Designing an antibody Fv against Paenibacillus mannose-6-phosphate isomerase

How do you grip a surface crowded with charge? This site on mannose-6-phosphate isomerase from Paenibacillus mixes an acidic helix, strands bearing both acids and bases, and a methionine on a loop. A binder has to pay for the water it displaces from these groups.

The target sequence, possibly one domain of the enzyme: MNECLRPVMDWLDEHMGRSLHIRKAEQGDTDEVRLKLEHTDIRDDRSHALDDYTGGPVLILQGEGRVIQPGGTELNLPGNAFLIPVENIMQARIDGQTITVETGRARYDITES

Our starting Fv: VH: EVQLVQSGPELKKPGASVKVSCKASGYTFTDYLMNWVRQAPGQGLEWMGWINTDFGTPTYADDFKGRFVFSLDTSVSTAYLQISSLKAEDTAVYYCERYGAGSNWGQGTLVTVSS VL: DIQVTQSPSSLSASVGDRVTITCITSTDVTFGVNWYQQKPGKVPKLLISGYDRLRPGVPSRFSGSGSGTDFTLTISSLQPEDVATYYCLQKGLYPHTFGQGTKVEIK

Predicted structure:
């Protein structure tokens, strides 16, 4: 069991139905998403409905939302979902209304709007 | 201090329409999904669906696709449930609920459909 | 479609008894089960979210447990004010689905 996953799932349960802002940082690149959290799931295979991800377990944050481009332009969130690979969660830390999830590849800052 | 105040009871004939309101206060209306839940007399709770209060997008359970319409007026922090072509089986209490861990329920609106 | 079956449909117990209500789903929804209490003539109230997270202000005699498809609400020592109908809700998949309810009464 990944000890860091349970705090993430607890935080998401506490913020179920809420508007969230998600910032992903990977190798100097930043992605930004806002969504209203409808439910969460963890999938470990290619059959999950929202993405053909082929790696290990993926945390799915399901909700209608927008991808925020550089310069502030917003596009529809593909598949109404944001995916976090969770096989290699290194750390999860809560600071105020933000949970920071660090994986081997990326850092995710999830903030209650 | 969170409150959801619903419109009063309705007595309708089959074939009529009804619109139930749910006015929210004590929180930022657009930050939370709004559920609709039905309870027929003496029966259990039945999830009808929800509306995304940011985008106004409704999601309906299969049994409620068609005659049931969710809508919003965000300027007055109010969600609406409209039921058209009323049938006797629509007799129930209809609840709005602020969905999630911060769950809060309206007082319910009894809709009675009788000839 | 997800089936959610509660058992028992009703029960009668004495003050101080341990009461157990079960909720079985037709598919794995481990992260998406809530428990609600509806006292006679009142609106429902969320007791437990995330299958085991006790909501603020809910007495500690209430607890939730389970995993996969099997979930349990326990009242460790039944009190007169616990007379109610209890509902589980699966919220892990569309459509959200309530169990049929369990009516709890005092002997």
């Amino acid at each position: 069991m990944n000890e860091c996953l349970r705090p993430v799932m607890d935080w998401l349960d506490e913020h179920m139905g809420r508007s969230l802002h998600i910032r992903k940082a990977e190798q100097g690149d930043t992605d930004e998403v806002r969504l209203k959290l409808e439910h969460t799931d963890i999938r470990d295979d290619r059959s999950h409905a929202l993405d053909d991800y082929t790696g290990g377990p993926v945390l799915i944050l399901q909700g209608e939302g927008r991808v925020i481009q550089p310069g502030g332009t917003e596009l529809n969130l593909p598949g109404n979902a944001f995916l976090i690979p969770v096989e290699n969660i290194m750390q999860a830390r809560i600071d105020g209304q933000t949970i920071t999830v660090e994986t081997g590849r990326a850092r995710y800052d999830i903030t209650e709007s | 201090e969170v409150q959801l105040v619903q419109s009063g009871p309705e007595l309708k004939k089959p074939g009529a329409s009804v619109k139930v309101s749910c006015k929210a206060s004590g929180y930022t209306f657009t930050d939370y999904l709004m559920n609709w839940v039905r309870q027929a007399p003496g029966q259990g709770l039945e999830w009808m669906g929800w509306i995304n209060t940011d985008f106004g997008t409704p999601t309906y359970a299969d049994d409620f696709k068609g005659r049931f319409v969710f809508s919003l007026d965000t300027s007055v922090s109010t969600a609406y449930l409209q039921i058209s072509s009323l049938k006797a089986e629509d007799t129930a209490v209809y609840y709005c609920e602020r969905y999630g861990a911060g769950s809060n329920w309206g007082q319910g609106t009894l809709v009675t459909v009788s000839s | 479609d997800i089936q959610v079956t509660q058992s028992p449909s009703s029960l009668s117990a004495s003050v101080g008894d341990r009461v157990t209500i079960t909720c079985i789903t037709s598919t794995d929804v481990t992260f998406g089960v809530n428990w609600y209490q509806q006292k006679p003539g009142k609106v429902p109230k969320l007791l437990i979210s995330g299958y085991d997270r006790l909501r603020p202000g809910v007495p500690s005699r209430f607890s939730g447990s389970g995993s996969g498809t099997d979930f349990t609400l326990t009242i460790s020592s039944l009190q007169p004010e616990d007379v109610a109908t209890y509902y589980c809700l699966q919220k892990g998949l569309y459509p959200h689905t309530f169990g049929q309810g369990t009516k709890v009464e005092i002997k």

Numbering runs sequentially along each chain, not by an antibody scheme. I label binder residues heavy or light, and unlabelled ones are the target's. Every structure here is a computed prediction, and every outcome comes from evaluating its interface, not from measurement. Each candidate is built on, and compared with, the best design so far, the incumbent.

1. We begin with heavy W50H + heavy D54Y + light Y94G. The tryptophan rests on E38, the aspartate grazes S19 and K36, and the tyrosine brushes H39. This candidate ranks far worse, and no reliable pose emerges. Losing two large aromatic rings may hollow out the interface, but we cannot single out a replacement.

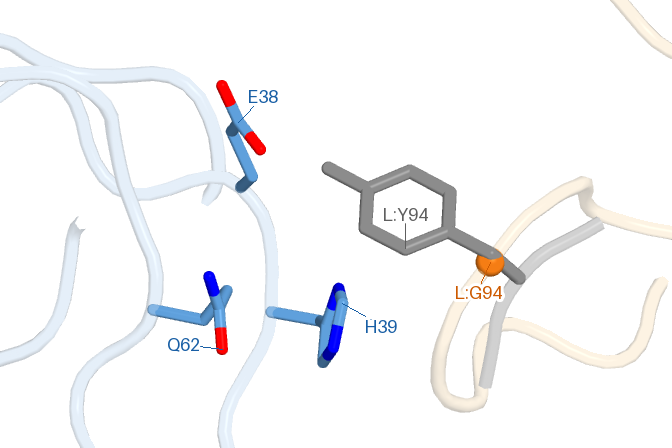
Light Y94G laid onto the earlier pose near target E38, H39 and Q62, with the old side chain gray, the new one orange and the target's residues blue. Throughout, dashed lines are the polar contacts of just the one model drawn; some don't hold up in repeat predictions, and the text doesn't count them.

2. Light R55Y replaces a CDR-L2 arginine that forms a salt bridge with E14 on the helix. Predicted affinity is lower. The tyrosine finds no stable contact, and the hydrogen bond from the light G50 backbone to D13 is among the other losses. The acidic helix probably needs a positive partner here.

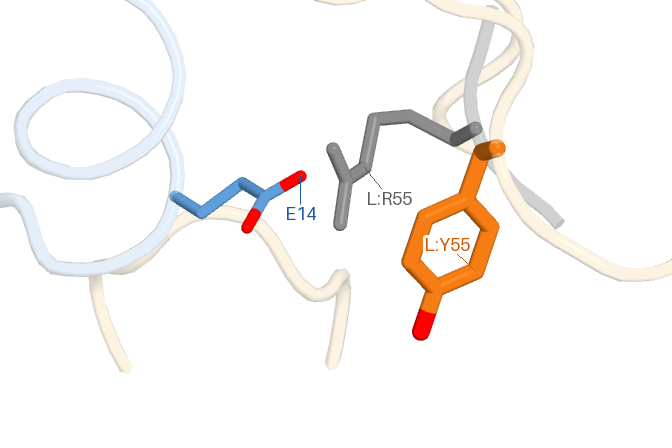
Light R55Y with target E14.

3. Heavy Y99F removes the hydroxyl from a CDR-H3 ring lying against M16. Predicted binding is improved, and this becomes the incumbent. Phenylalanine keeps the packing, although light S49 loses its hydrogen bond to D13. The contacts show no obvious gain; perhaps a plain ring is cheaper to bury beside methionine.

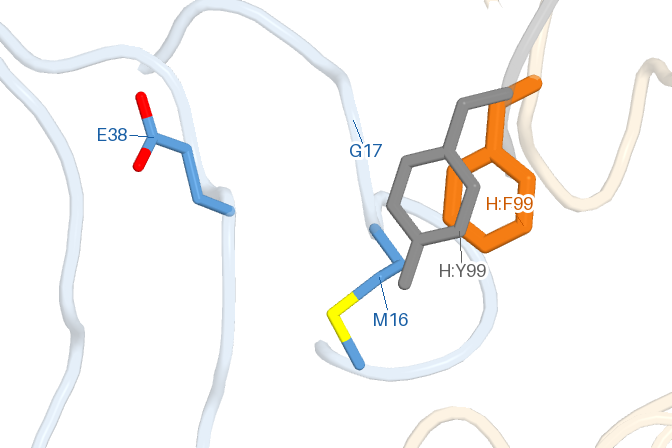
Heavy Y99F with target M16, G17 and E38.

4. Light Y51H changes a CDR-L2 tyrosine that only skims R6. The ranking is essentially unchanged, so we keep the tyrosine. Histidine makes no lasting contact, which suggests a peripheral position.

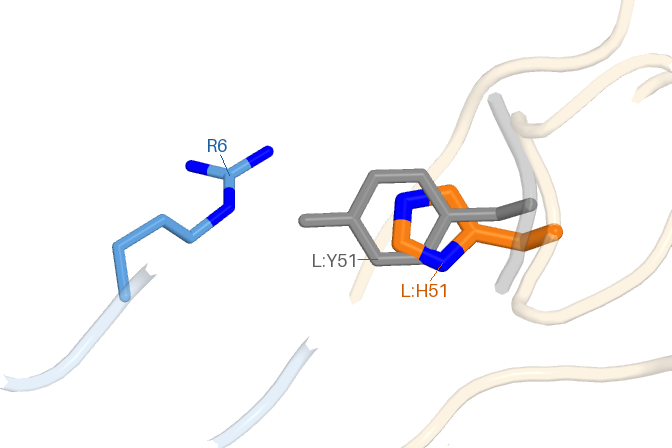
Light Y51H with target R6.

5. In CDR-H2, heavy T57N replaces a threonine that packs against E64 and hydrogen-bonds to it. The candidate ranks worse and is set aside. Asparagine makes both of the same contacts, so they leave the drop unexplained.

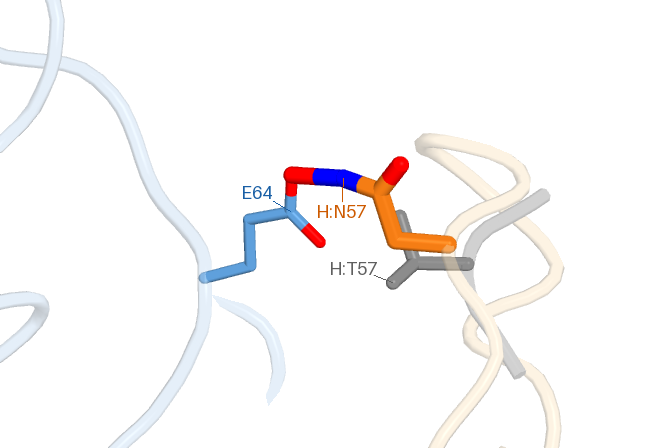
Heavy T57N with target E64.

6. Light S49Y alters a framework serine now just within reach of D13 and E14. This is predicted to diminish binding sharply. The complex has no dependable pose, plausibly because a ring cannot fit where serine sits so close to the helix.

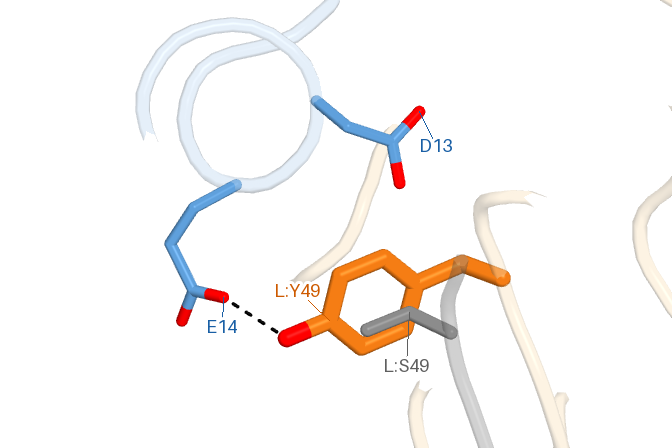
Light S49Y with target D13 and E14.

7. Light K91Y exchanges the CDR-L3 lysine that pairs with the charge of D13. Predicted affinity is higher, and we have a new incumbent. Tyrosine hydrogen-bonds to D13 and packs on both D13 and M16, while a backbone hydrogen bond to H39 appears. Serving the acid and the methionine together seems to outweigh the lost salt bridge, even with another, from light D52 to R6, also gone.

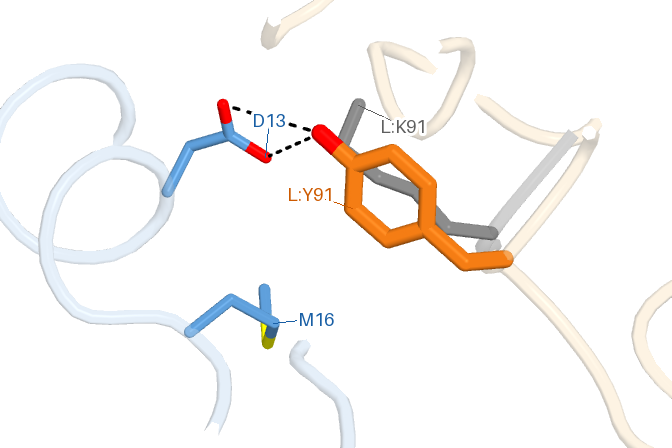
Light K91Y with target D13 and M16.

8. Now consider heavy L33M + heavy N52D + light G32K. The CDR-H1 leucine packs on G17 and K36 and bonds to G17 backbone to backbone. The asparagine leans on K36, and the CDR-L1 glycine has no steady contact. The combination ranks better, and all three carry forward. Methionine preserves the leucine's contacts. Aspartate gains a salt bridge to K36, though it lies near the like charges of E38 and E64. Lysine reaches across to pack on M16 and hydrogen-bond to T40, including its backbone. Any of them could contribute.

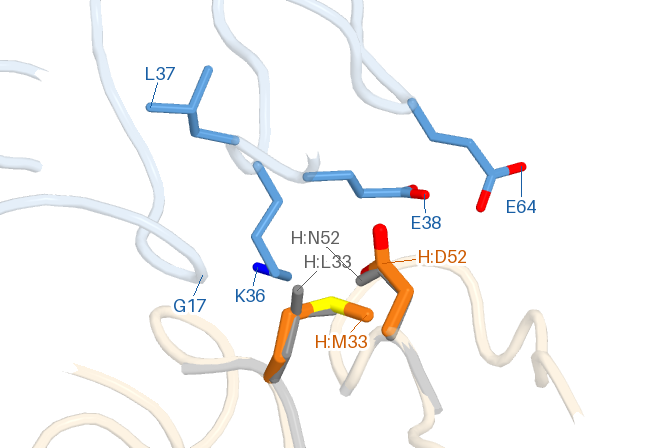
Heavy L33M + heavy N52D with target G17, K36, L37, E38 and E64.

9. Next comes heavy D54Q + light R53Y + light Y91E. In the incumbent, the aspartate forms a salt bridge with R34, the arginine with both D13 and E14, and the tyrosine spans D13 and M16. Predicted binding is greatly reduced, with no trustworthy pose. Removing a positive charge and adding a negative one beside the acidic helix is a likely cause, though these replacements are not tested separately.

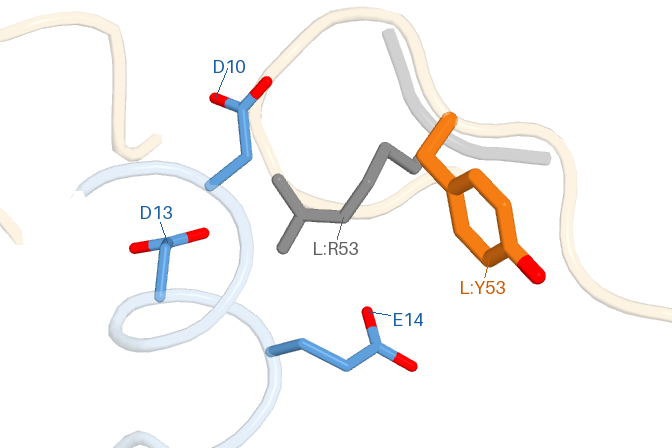
Light R53Y laid onto the earlier pose near target D10, D13 and E14.

10. Heavy D31G strips a CDR-H1 side chain that packs on S19 and S113, at a position whose backbone bonds to that of S19. Predicted binding is unchanged, and the incumbent stays. The packing disappears but the backbone bond survives, so the main chain probably does the useful work.

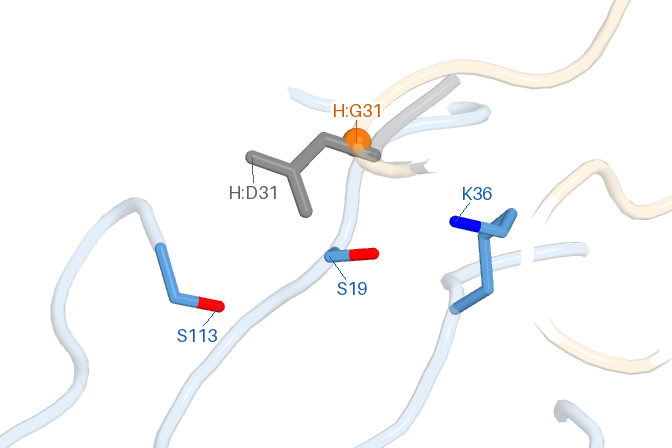
Heavy D31G with target S19, K36 and S113.

11. One residue earlier, heavy T30L replaces a threonine whose backbone hydrogen-bonds to K36. It ranks about level and is not adopted. Leucine retains that bond, as we might expect of a main-chain contact. The salt bridge from heavy D54 to R34 goes without evident cost.

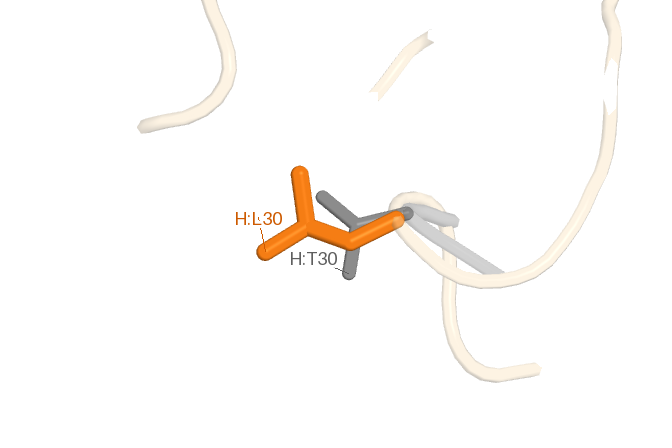
Heavy T30L, with no target residue near enough to draw.

12. Heavy G100D + heavy A101I + light Y91K involves both third loops. The glycine grazes M16, the alanine sits against E14, and the tyrosine contacts D13 and M16. Predicted affinity is much lower. Aspartate now packs on M16 and isoleucine on E14, while lysine regains the D13 salt bridge; neither light K91 nor light K32 packs on M16. Undoing the gain from candidate 7 probably hurts, and an acid against methionine or extra bulk against the helix may add to the cost.

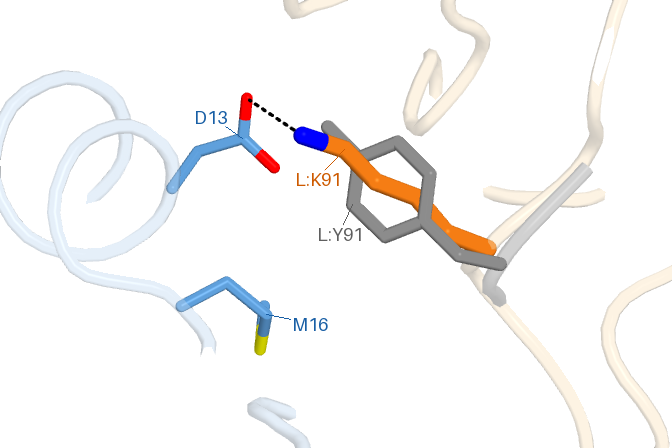
Light Y91K with target D13 and M16.

13. Take heavy T53S + heavy F55Y + heavy F99V. The threonine is at the fringe of K36, the first phenylalanine covers E64, G65 and R66, and the second lies on M16. The candidate falls far below the incumbent in rank. Serine stays marginal, tyrosine gains a hydrogen bond to R34 but leaves G65, and valine hardly reaches M16 or G17. I suspect the lost cover on M16, but the three effects are entangled.

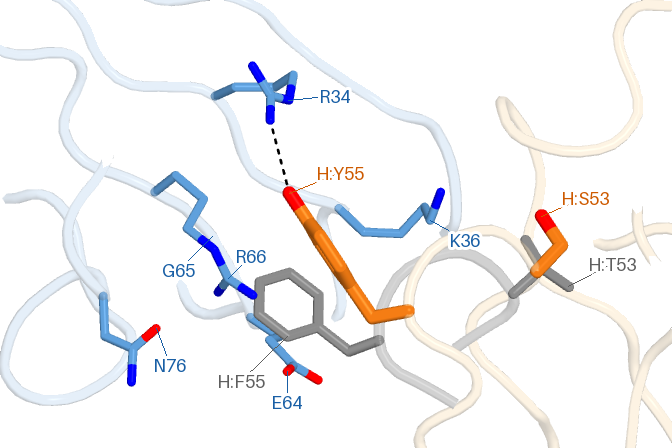
Heavy F55Y + heavy T53S with target R34, K36, E64, G65, R66 and N76.

14. Heavy D31N neutralizes the aspartate that touches S19 and S113. Predicted affinity holds steady, and the aspartate remains. Asparagine keeps those contacts and adds a hydrogen bond to the S113 backbone. As with glycine, the side chain appears to matter little.

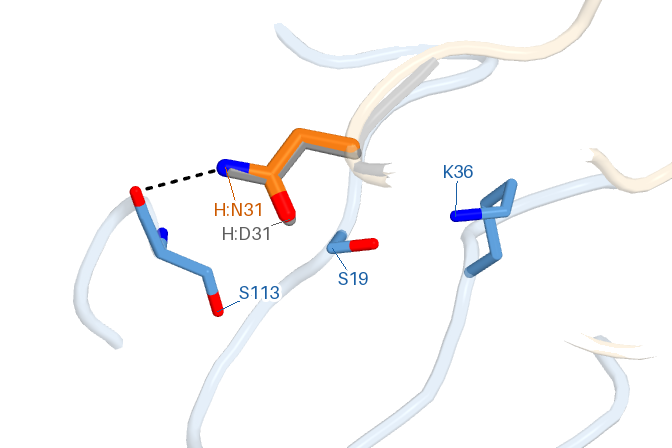
Heavy D31N with target S19, K36 and S113.

15. Heavy D52N restores the original asparagine where aspartate pairs with K36, close to E38 and E64. The two designs rank about equally, so the incumbent stands. Asparagine still packs on K36 and hydrogen-bonds to E64. Losing attraction and repulsion together may cancel out. This suggests that the gain in candidate 8 comes from heavy L33M, light G32K or both.

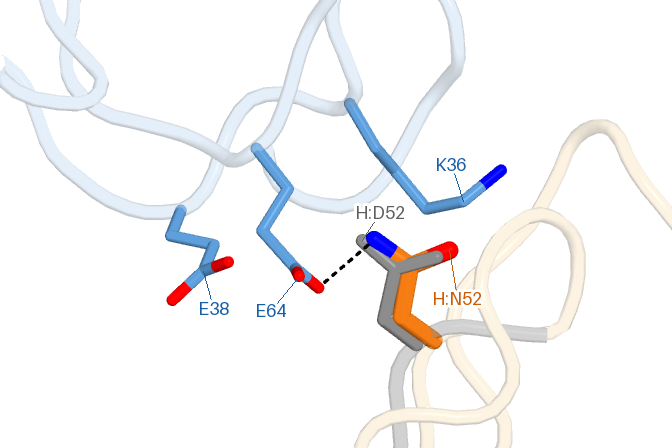
Heavy D52N with target K36, E38 and E64.

16. Heavy Y32W enlarges a CDR-H1 ring that packs on R18 and hydrogen-bonds to it. There is no appreciable change in predicted binding, and we retain tyrosine. Tryptophan keeps the packing without the hydrogen bond, so an aromatic face against the arginine may be enough.

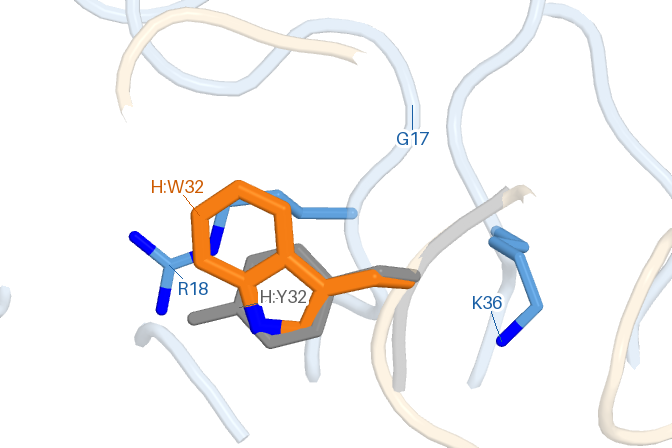
Heavy Y32W with target G17, R18 and K36.

17. Light Y51W puts a larger ring in place of the tyrosine skimming R6. It ranks much the same and is not kept. Like histidine, tryptophan finds no consistent contact, again pointing to a position outside the working interface.

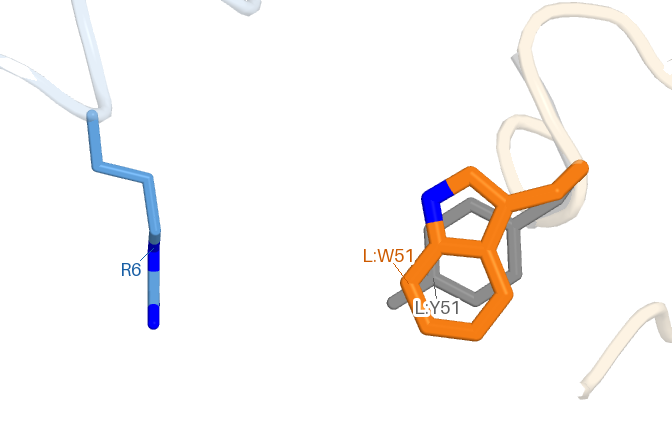
Light Y51W with target R6.

The best design overall is candidate 8, which carries heavy L33M + heavy N52D + heavy Y99F + light G32K + light K91Y. It ranks far better than the start, and its interface is predicted with confidence.

Its sequence: VH: EVQLVQSGPELKKPGASVKVSCKASGYTFTDYMMNWVRQAPGQGLEWMGWIDTDFGTPTYADDFKGRFVFSLDTSVSTAYLQISSLKAEDTAVYYCERFGAGSNWGQGTLVTVSS VL: DIQVTQSPSSLSASVGDRVTITCITSTDVTFKVNWYQQKPGKVPKLLISGYDRLRPGVPSRFSGSGSGTDFTLTISSLQPEDVATYYCLQYGLYPHTFGQGTKVEIK

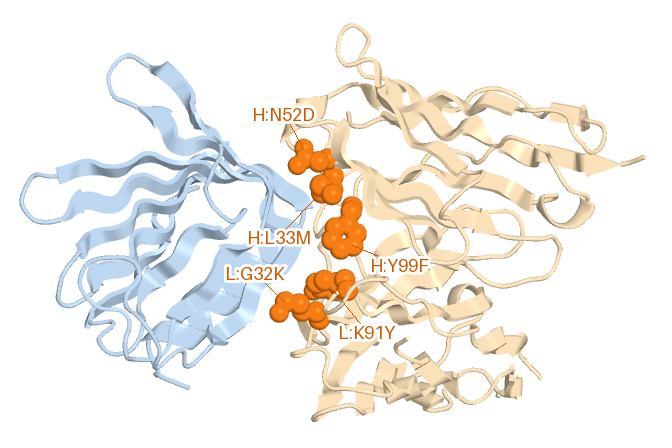
The whole final complex, with the target pale blue, the binder pale orange and the side chains that differ from the start as orange spheres.

So what does this target want? Around M16, the predictions favor aromatic cover: phenylalanine at heavy 99, and tyrosine at light 91, where it also bonds to D13. Lysine at light 32 joins them and reaches T40, though its own contribution is not isolated. Facing the acidic helix, they favor arginine at light 55 and a small residue at light 49, with arginine at light 53 supported less directly.

Along the strands, the modelled interface uses backbone bonds from heavy 30, 31 and 33, an aromatic at heavy 32 against R18, and threonine at heavy 57 against E64. The rings of heavy W50 and heavy F55 look worth keeping, although they are only changed in combinations. Heavy 30, 31 and 52 and light 51 tolerate the alternatives tried.

The predictions argue against bulk at light 49, removing positive charge opposite the helix, and uncovering M16. They also caution against assuming that a salt bridge or hydrogen bond is a gain in itself, since on this charged surface several come and go with no change in predicted affinity.